The target is a CSD domain-containing protein from Actinomycetota.

Target sequence: MKTSKLKGIVKWFSPENGFGFIESEHGETGDIFVEYSSILMDGFKVLNKGQKVEFELDKDDRGSIAKKVMAIK

Starting minibinder sequence: MSEIERIKYRLLLLLDLREDMEAMYEEYARKVEEDPENEGLIEMARMIKRAIRRAERYIRRYRRLLRRELRREAQ

Predicted structure:
């Protein structure tokens, strides 16, 4: 069972370029990068500005990255 | 919704997205200035800049399309 999921709100997402950023609800500094391949949805993987999401936080040389991103209610 | 209204709506969405991406680019540009040897930050800034340029191309395309449709309706 995953117990370390974080919640956030999509700041913006560019469907044409396949990436965007999430603002975390958990007080992390800086925005969290999300790319198309990390979205767990069937069909069109599109996030909308203001969409609530759950995600796993990761880090690489670019900074904070969201993995296994899912839209939530 | 008319074709002109549809074009205007898509144009407004693109302009809003460009504004958001520009603000994000400025944040990453500052981070790069503070840590200029961080290749990850440089790459992120480059990605955002490319996305802005692509949005600008779409905006120009939709503006041309809008102008064409307005001329057609004026006839």
């Amino acid at each position: 069972m995953k117990t370390s999921k974080l919640k956030g709100i999509v700041k913006w997402f560019s469907p044409e370029n396949g990436f965007g950023f999430i603002e975390s609800e958990h007080g992390e500094t800086g925005d969290i990068f999300v790319e198309y391949s990390s979205i767990l949805m069937d069909g069109f993987k599109v996030l909308n500005k203001g969409q609530k999401v759950e995600f796993e936080l990761d880090k690489d040389d670019r900074g904070s990255i969201a993995k296994k991103v899912m839209a939530i209610k | 919704m008319s074709e002109i209204e549809r074009i205007k709506y898509r144009l407004l969405l693109l302009l809003d997205l460009r504004e958001d991406m520009e603000a994000m680019y400025e944040e990453y540009a500052r981070k790069v200035e503070e840590d200029p040897e961080n290749e990850g930050l440089i790459e992120m800034a480059r990605m955002i800049k490319r996305a802005i340029r692509r949005a600008e191309r779409y905006i120009r395309r939709y503006r041309r399309l809008l102008r064409r449709e307005l001329r057609r309706e004026a006839q």

Every structure and every shift in binding described here comes from prediction, not from measurement.

## Mutant 1

How does p.Met21Lys, in the binder's first helix, compare with the starting design?

Result: Predicted binding is far weaker, so the starting design remains the incumbent, the best design so far. Binder Met21 rests against target Trp12, whereas the mutant cannot be placed reliably on the target. Lysine is similarly long and flexible, but its charge is probably costly to bury beside that ring.

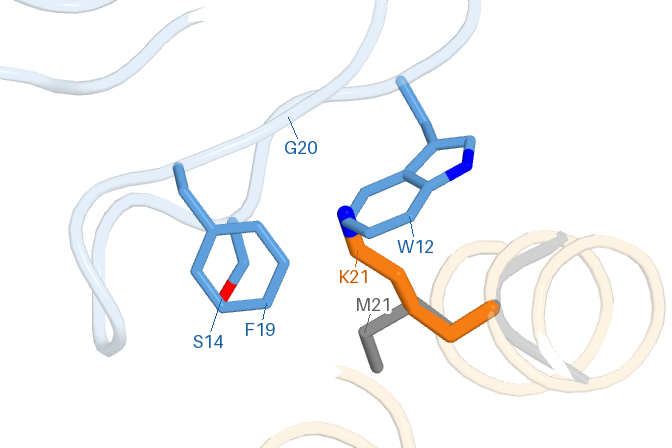
The p.Met21Lys mutant overlaid on the earlier pose, with the old side chain gray, the new one orange, and target Trp12, Ser14 and Phe19 blue. The close-ups each come from a single predicted structure, whose polar contacts are dashed; the text goes by what most predictions agree on, which may be fewer bonds.

## Mutant 2

What does p.Leu17Asp/p.Met47Ala, with a change in each helix, do?

Result: Computed binding goes down sharply, and both changes are dropped. In the incumbent, Leu17 lies against target Trp12 and Ser14, while Met47 covers target Phe19 and Phe33. The mutant has no dependable bound arrangement. Adding charge at one site and shortening the other plausibly strips nonpolar cover from these rings, though either change could be responsible.

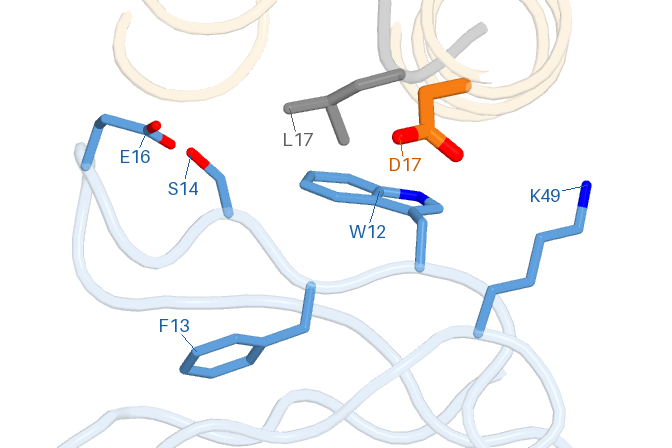
The p.Leu17Asp change with target Trp12, Phe13 and Ser14.

## Mutant 3

How does p.Asp20Trp/p.Met24Ile/p.Gly40Lys fare?

Result: It is far inferior by the computed score and is discarded. Binder Asp20 touches target Trp12 and forms a salt bridge with target Lys49. Binder Met24 meets the target's Trp12, Phe21 and Asp31, while Gly40 only grazes its Asp61 and Arg62. Tryptophan cannot keep the salt bridge, and branched isoleucine may fit differently from methionine, but the mutant's placement is too uncertain to single out a cause.

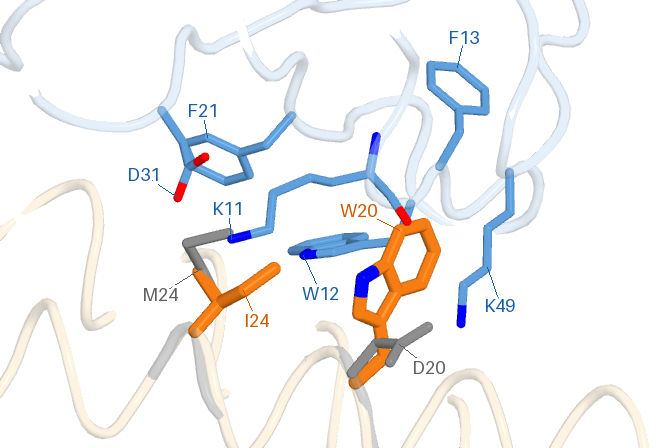
The p.Asp20Trp/p.Met24Ile changes overlaid on the earlier pose, with target Trp12, Phe21, Asp31 and Lys49.

## Mutant 4

What follows from p.Leu14Tyr in the first helix?

Result: Predicted binding is improved, and this mutant becomes the incumbent. Binder Leu14 has no lasting contact with the target, whereas Tyr14 lies against Glu16, in a target loop, and hydrogen-bonds to it. Tyrosine's longer reach and hydroxyl group seem to put an idle position to use.

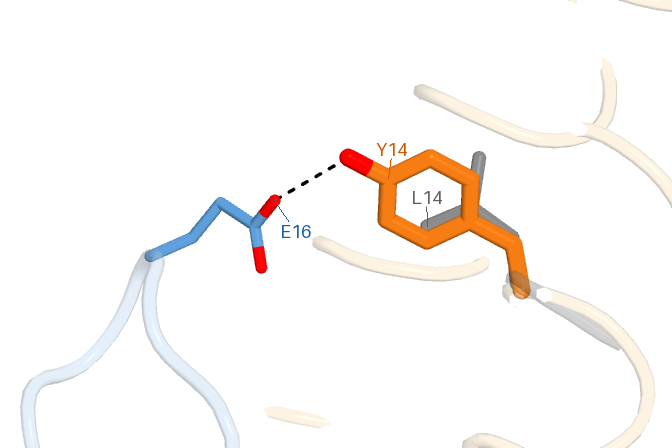
The p.Leu14Tyr change with target Glu16.

## Mutant 5

How does p.Met44Tyr, in the second helix, compare with the incumbent?

Result: Predicted binding is essentially unchanged, so Met44 stays. Both side chains sit against target Phe21, Phe33 and Arg62. Elsewhere, binder Glu43 gains contact with target Arg62 and binder Ile48 with target Trp12, but binder Tyr28 loses target Phe21. The site apparently accepts either a flexible nonpolar chain or a ring, and the surrounding shifts may cancel out.

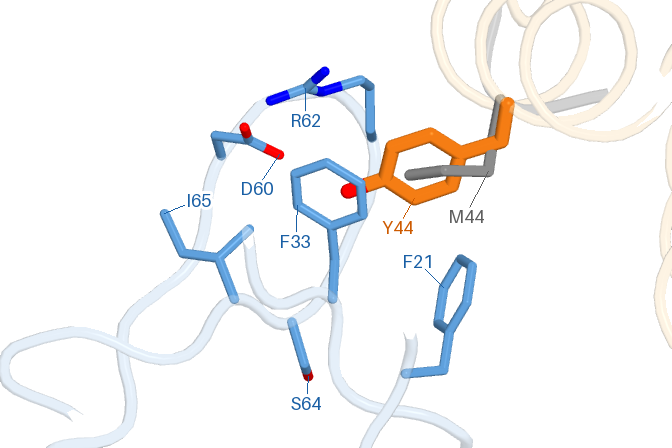
The p.Met44Tyr change with target Phe21, Phe33 and Arg62.

## Mutant 6

What is the effect of p.Met21Ser/p.Arg54Tyr?

Result: Predicted binding is greatly reduced, and the incumbent stands. Binder Met21 lies on target Trp12, while binder Arg54 leans on target Glu16 and hydrogen-bonds to its backbone. No trustworthy complex emerges for the mutant. Serine may be too short to cover the tryptophan, and tyrosine may miss the backbone bond, but the two effects cannot be separated.

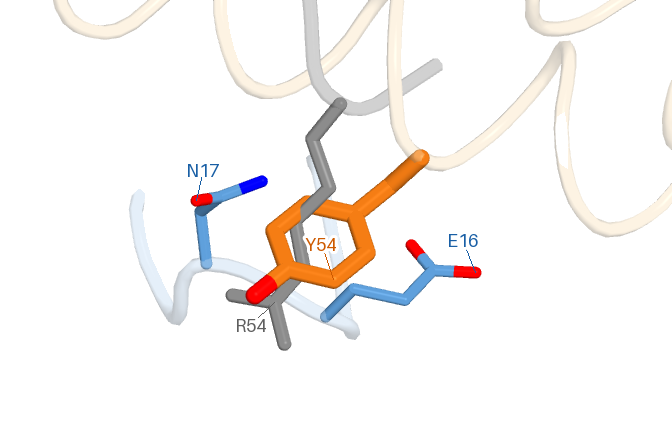
The p.Arg54Tyr change with target Glu16 and Asn17.

## Mutant 7

Where does p.Asp20Glu/p.Met44Gln leave the design?

Result: Computed binding goes down steeply, and neither change is kept. The mutant's position on the target is unresolved. Glutamate preserves the charge that binder Asp20 offers target Lys49, but its extra length could disturb the pairing. Glutamine puts a polar amide where binder Met44 meets target Phe21 and Phe33, which may suit those rings less well than methionine or tyrosine does.

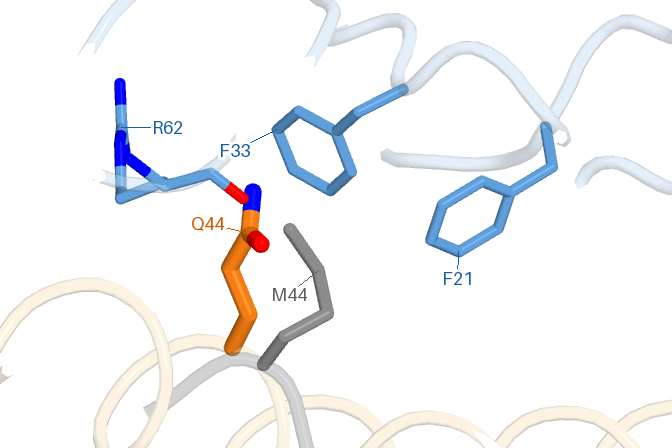
The p.Met44Gln change with target Phe21, Phe33 and Arg62.

## Mutant 8

What happens with p.Met21Phe alone?

Result: The mutant is far inferior by the predicted score, so Met21 remains. Methionine's contact with target Trp12 gives way to a complex that cannot be modelled with confidence. Being nonpolar is evidently not enough here: a wide, rigid ring probably cannot fit where a slender chain bends into place.

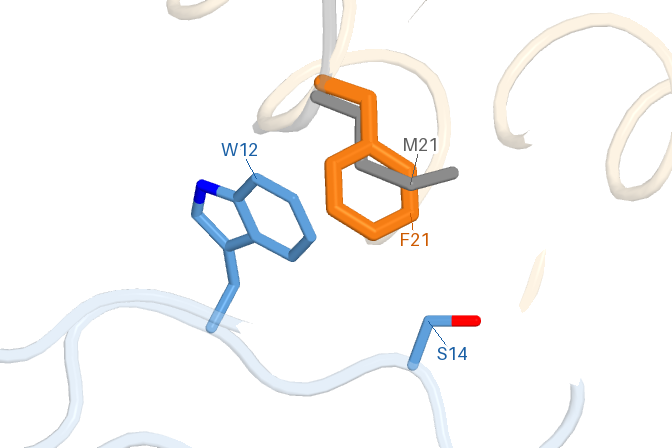
The p.Met21Phe mutant overlaid on the earlier pose, with target Trp12 and Ser14.

## Mutant 9

How does the second-helix pair p.Leu41Arg/p.Ala51Tyr perform?

Result: Predicted binding is much weaker, and the pair is set aside. Binder Leu41 only brushes target Asp61, whereas the small Ala51 sits against target Asn17 and Phe19. The mutant finds no convincing fit. Crowding by tyrosine is a reasonable guess, although the arginine may contribute.

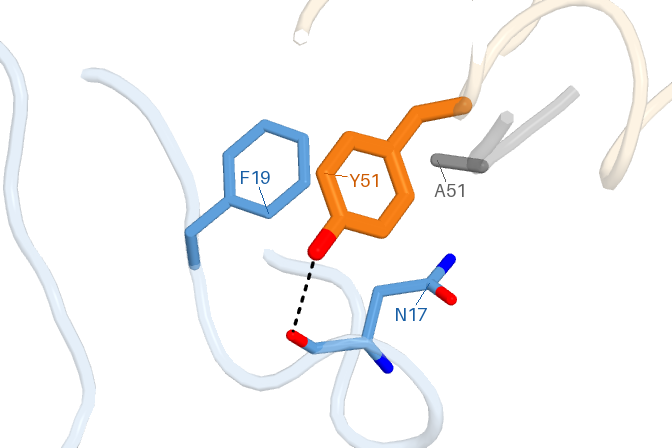
The p.Ala51Tyr change with target Asn17 and Phe19.

## Mutant 10

What comes of p.Leu17Tyr/p.Met21Arg/p.Arg54Thr?

Result: Computed binding goes down a long way, leaving the incumbent in place. Binder Leu17 and Met21 both cover target Trp12, and the changes bring bulk and positive charge to that spot. Threonine may also be too short to reach the backbone of target Glu16 as binder Arg54 does. With no reliable model of the complex, all three changes remain suspects.

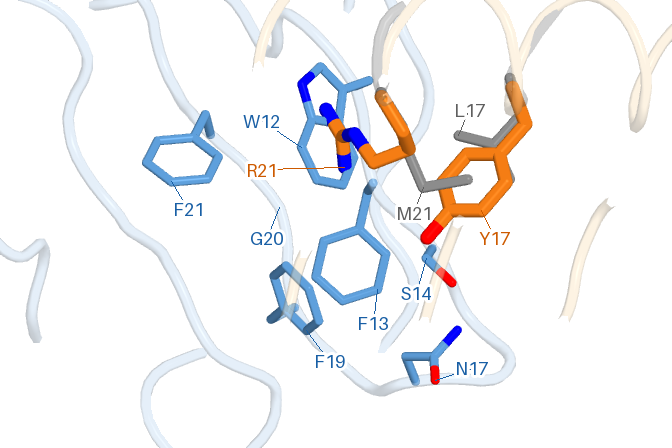
The p.Leu17Tyr/p.Met21Arg changes overlaid on the earlier pose, with target Trp12, Ser14, Asn17 and Phe19.

## Mutant 11

How does p.Met24Tyr/p.Ala55Gln measure up?

Result: Predicted binding is stronger, and both changes enter the incumbent. Binder Met24 touches target Lys11, Trp12, Phe21 and Asp31. Tyr24 gives up the lysine, keeps the others and adds a hydrogen bond to Asp31, so a ring with a polar tip seems to suit this border between aromatic and acidic residues.

Binder Ala55 has no consistent partner, while Gln55 lightly brushes target Ser14, Glu16 and Asn17. Binder Arg54 no longer leans on target Glu16. The new hydrogen bond may explain the gain, but neither change is tested alone.

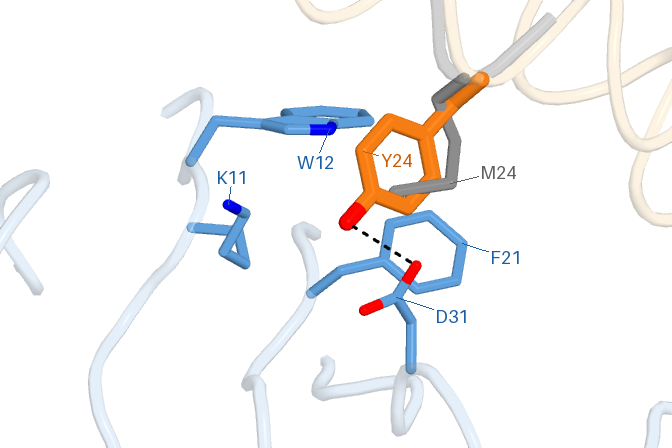
The p.Met24Tyr change with target Lys11, Trp12, Phe21 and Asp31.

## Mutant 12

What does p.Glu27Lys/p.Met47Leu/p.Ala51Gly bring?

Result: This mutant is superior by the computed score and takes over as the incumbent. Binder Glu27 makes no stable contact at this stage, whereas Lys27 forms a salt bridge with target Asp31. Binder Leu47 keeps methionine's contacts with target Phe19 and Phe33. Binder Gly51 trades alanine's contacts with target Asn17 and Phe19 for a backbone hydrogen bond to Asn17.

Nearby, binder Arg54 now touches target Asn17, and binder Gln55 hydrogen-bonds to target Ser14 and Glu16, although binder Ile48 loses target Phe19. Better charge matching and a closer approach to the loop could both help, and the credit cannot be divided.

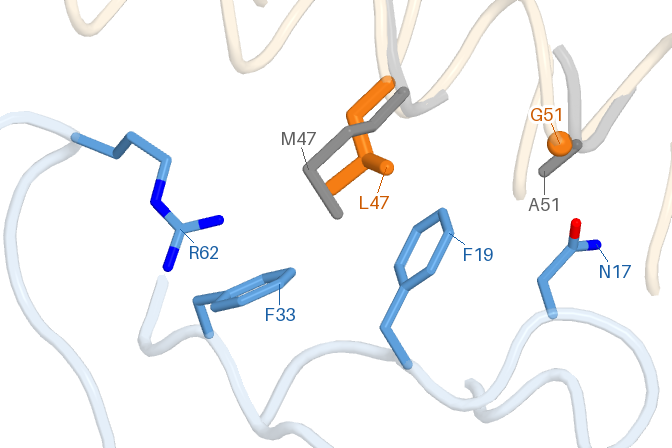
The p.Met47Leu/p.Ala51Gly changes with target Asn17, Phe19 and Phe33.

## Mutant 13

How does p.Asp20Lys affect the design?

Result: Predicted binding is heavily reduced, so Asp20 stays. Binder Lys20 still touches target Trp12, but it sets a positive charge against target Lys49 where aspartate makes a salt bridge. Binder Asp16 also loses its bridge to that lysine, and binder Gln55 its hydrogen bond to target Glu16, while binder Ile48 regains target Phe19. Turning attraction into repulsion is the likeliest cause of the drop.

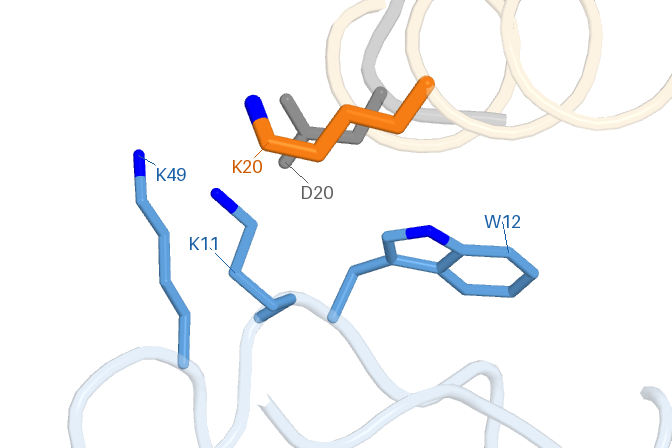
The p.Asp20Lys change with target Lys11, Trp12 and Lys49.

## Mutant 14

What is the outcome of p.Met44Glu/p.Gly51Tyr?

Result: Predicted binding is far weaker, and the incumbent is retained. No credible bound position is found. Glutamate brings a charge to where binder Met44 covers target Phe21 and Phe33, a cost that target Arg62 may not offset. Tyrosine adds bulk where binder Gly51 bonds to target Asn17 through its backbone. Both mutants carrying Tyr51 do badly, which suggests crowding, though each has a second change.

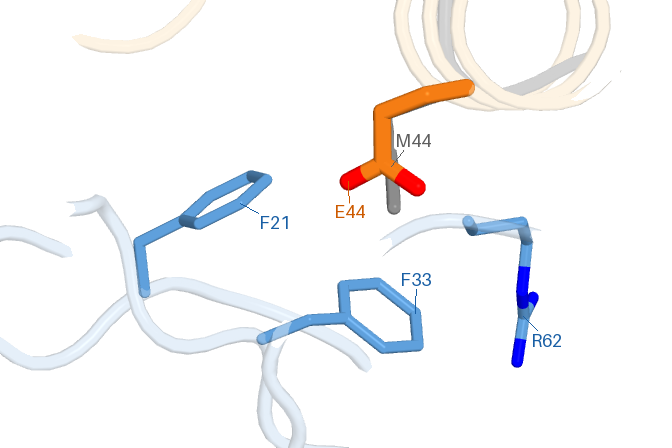
The p.Met44Glu change overlaid on the earlier pose, with target Phe21, Phe33 and Arg62.

## Mutant 15

How does p.Asp16Asn/p.Met21Gln compare?

Result: Computed binding stays about level, and the changes are not adopted. Binder Asn16 loses aspartate's salt bridge to target Lys49. Binder Gln21 keeps methionine's contact with target Trp12 and adds a hydrogen bond to target Asn17. The loss and gain may offset each other, or both may be minor. Position 21 can thus be polar, at least in this background, perhaps because glutamine is uncharged and shaped much like methionine.

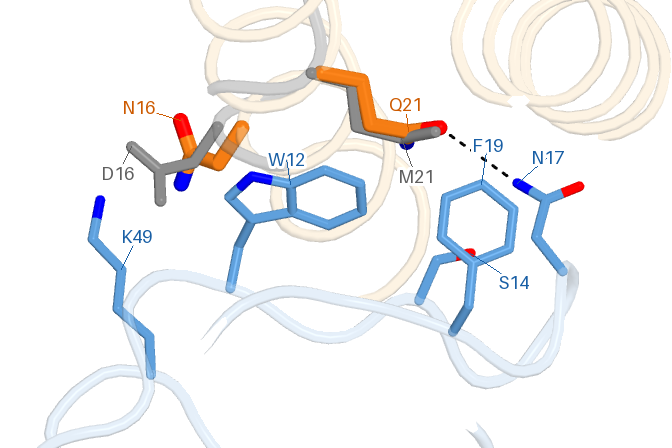
The p.Asp16Asn/p.Met21Gln changes with target Trp12, Asn17 and Lys49.

## Mutant 16

What happens when p.Tyr14Leu/p.Tyr24Met/p.Arg54Lys restores two starting residues and alters a third?

Result: Predicted binding is roughly unchanged, and the incumbent holds. Binder Leu14 only skims target Glu16, without tyrosine's hydrogen bond. Binder Met24 loses the bond to target Asp31 but keeps the surrounding contacts and regains target Lys11. Binder Lys54 touches target Glu16 and Asn17 as arginine does, and adds a hydrogen bond to the Glu16 backbone.

Elsewhere, binder Leu17 reaches target Phe13, binder Lys27 comes near the like charge of target Lys11, and binder Gln55 loses its hydrogen bonds. The contacts do not clearly explain the tie, but the two tyrosines appear dispensable in this combination.

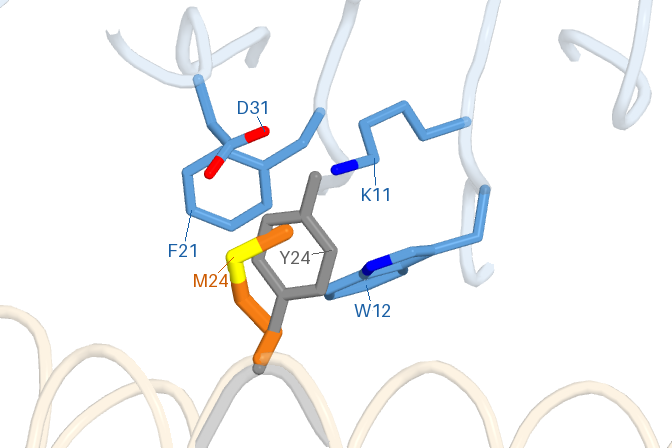
The p.Tyr24Met change with target Lys11, Trp12, Phe21 and Asp31.

## The overall best design

The best design is mutant 12, which carries p.Leu14Tyr/p.Met24Tyr/p.Glu27Lys/p.Met47Leu/p.Ala51Gly/p.Ala55Gln relative to the start. Its predicted binding is far stronger than the starting design's, and its interface is modelled with confidence.

Final sequence: MSEIERIKYRLLLYLDLREDMEAYYEKYARKVEEDPENEGLIEMARLIKRGIRRQERYIRRYRRLLRRELRREAQ

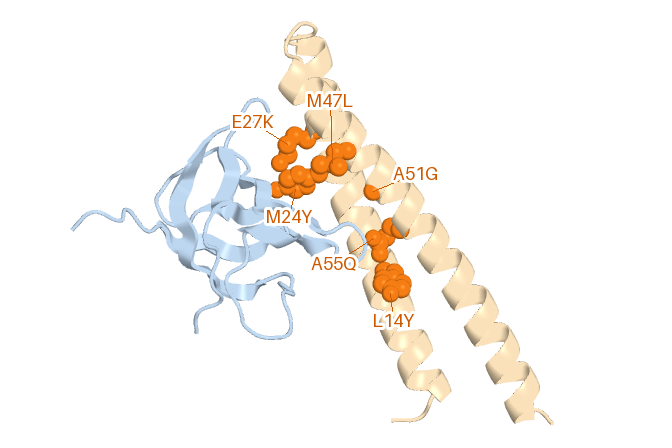
The whole final complex, with the target pale blue, the binder pale orange, and side chains that differ from the start as orange spheres.

## What this target wants

The predictions favor uncharged, well-fitting cover for the aromatic residues on the target's strands: Trp12, Phe19, Phe21 and Phe33. The binder supplies it through Leu17, Met21, Tyr24, Tyr28, Met44, Leu47 and Ile48. Position 21 appears to need a slender, neutral chain such as methionine or glutamine. Positions 24 and 44 accept methionine or tyrosine, and position 47 methionine or leucine.

Around this patch, the predictions favor complementary charges. Binder Asp20, supported by the seemingly less critical Asp16, pairs with target Lys49, while binder Lys27 and Lys31 pair with target Asp31. Near the target's Ser14, Glu16 and Asn17, the favored binder has a tiny residue at 51, arginine or lysine at 54, and hydrogen-bonding side chains such as Tyr14 and Gln55, with Tyr58 resting on the glutamate.

The clearest things to avoid, by these predictions, are lysine at binder position 20 and lysine or phenylalanine at 21. Aspartate at 17, glutamine or glutamate at 44 and tyrosine at 51 also look unfavorable, though they are seen only alongside other changes.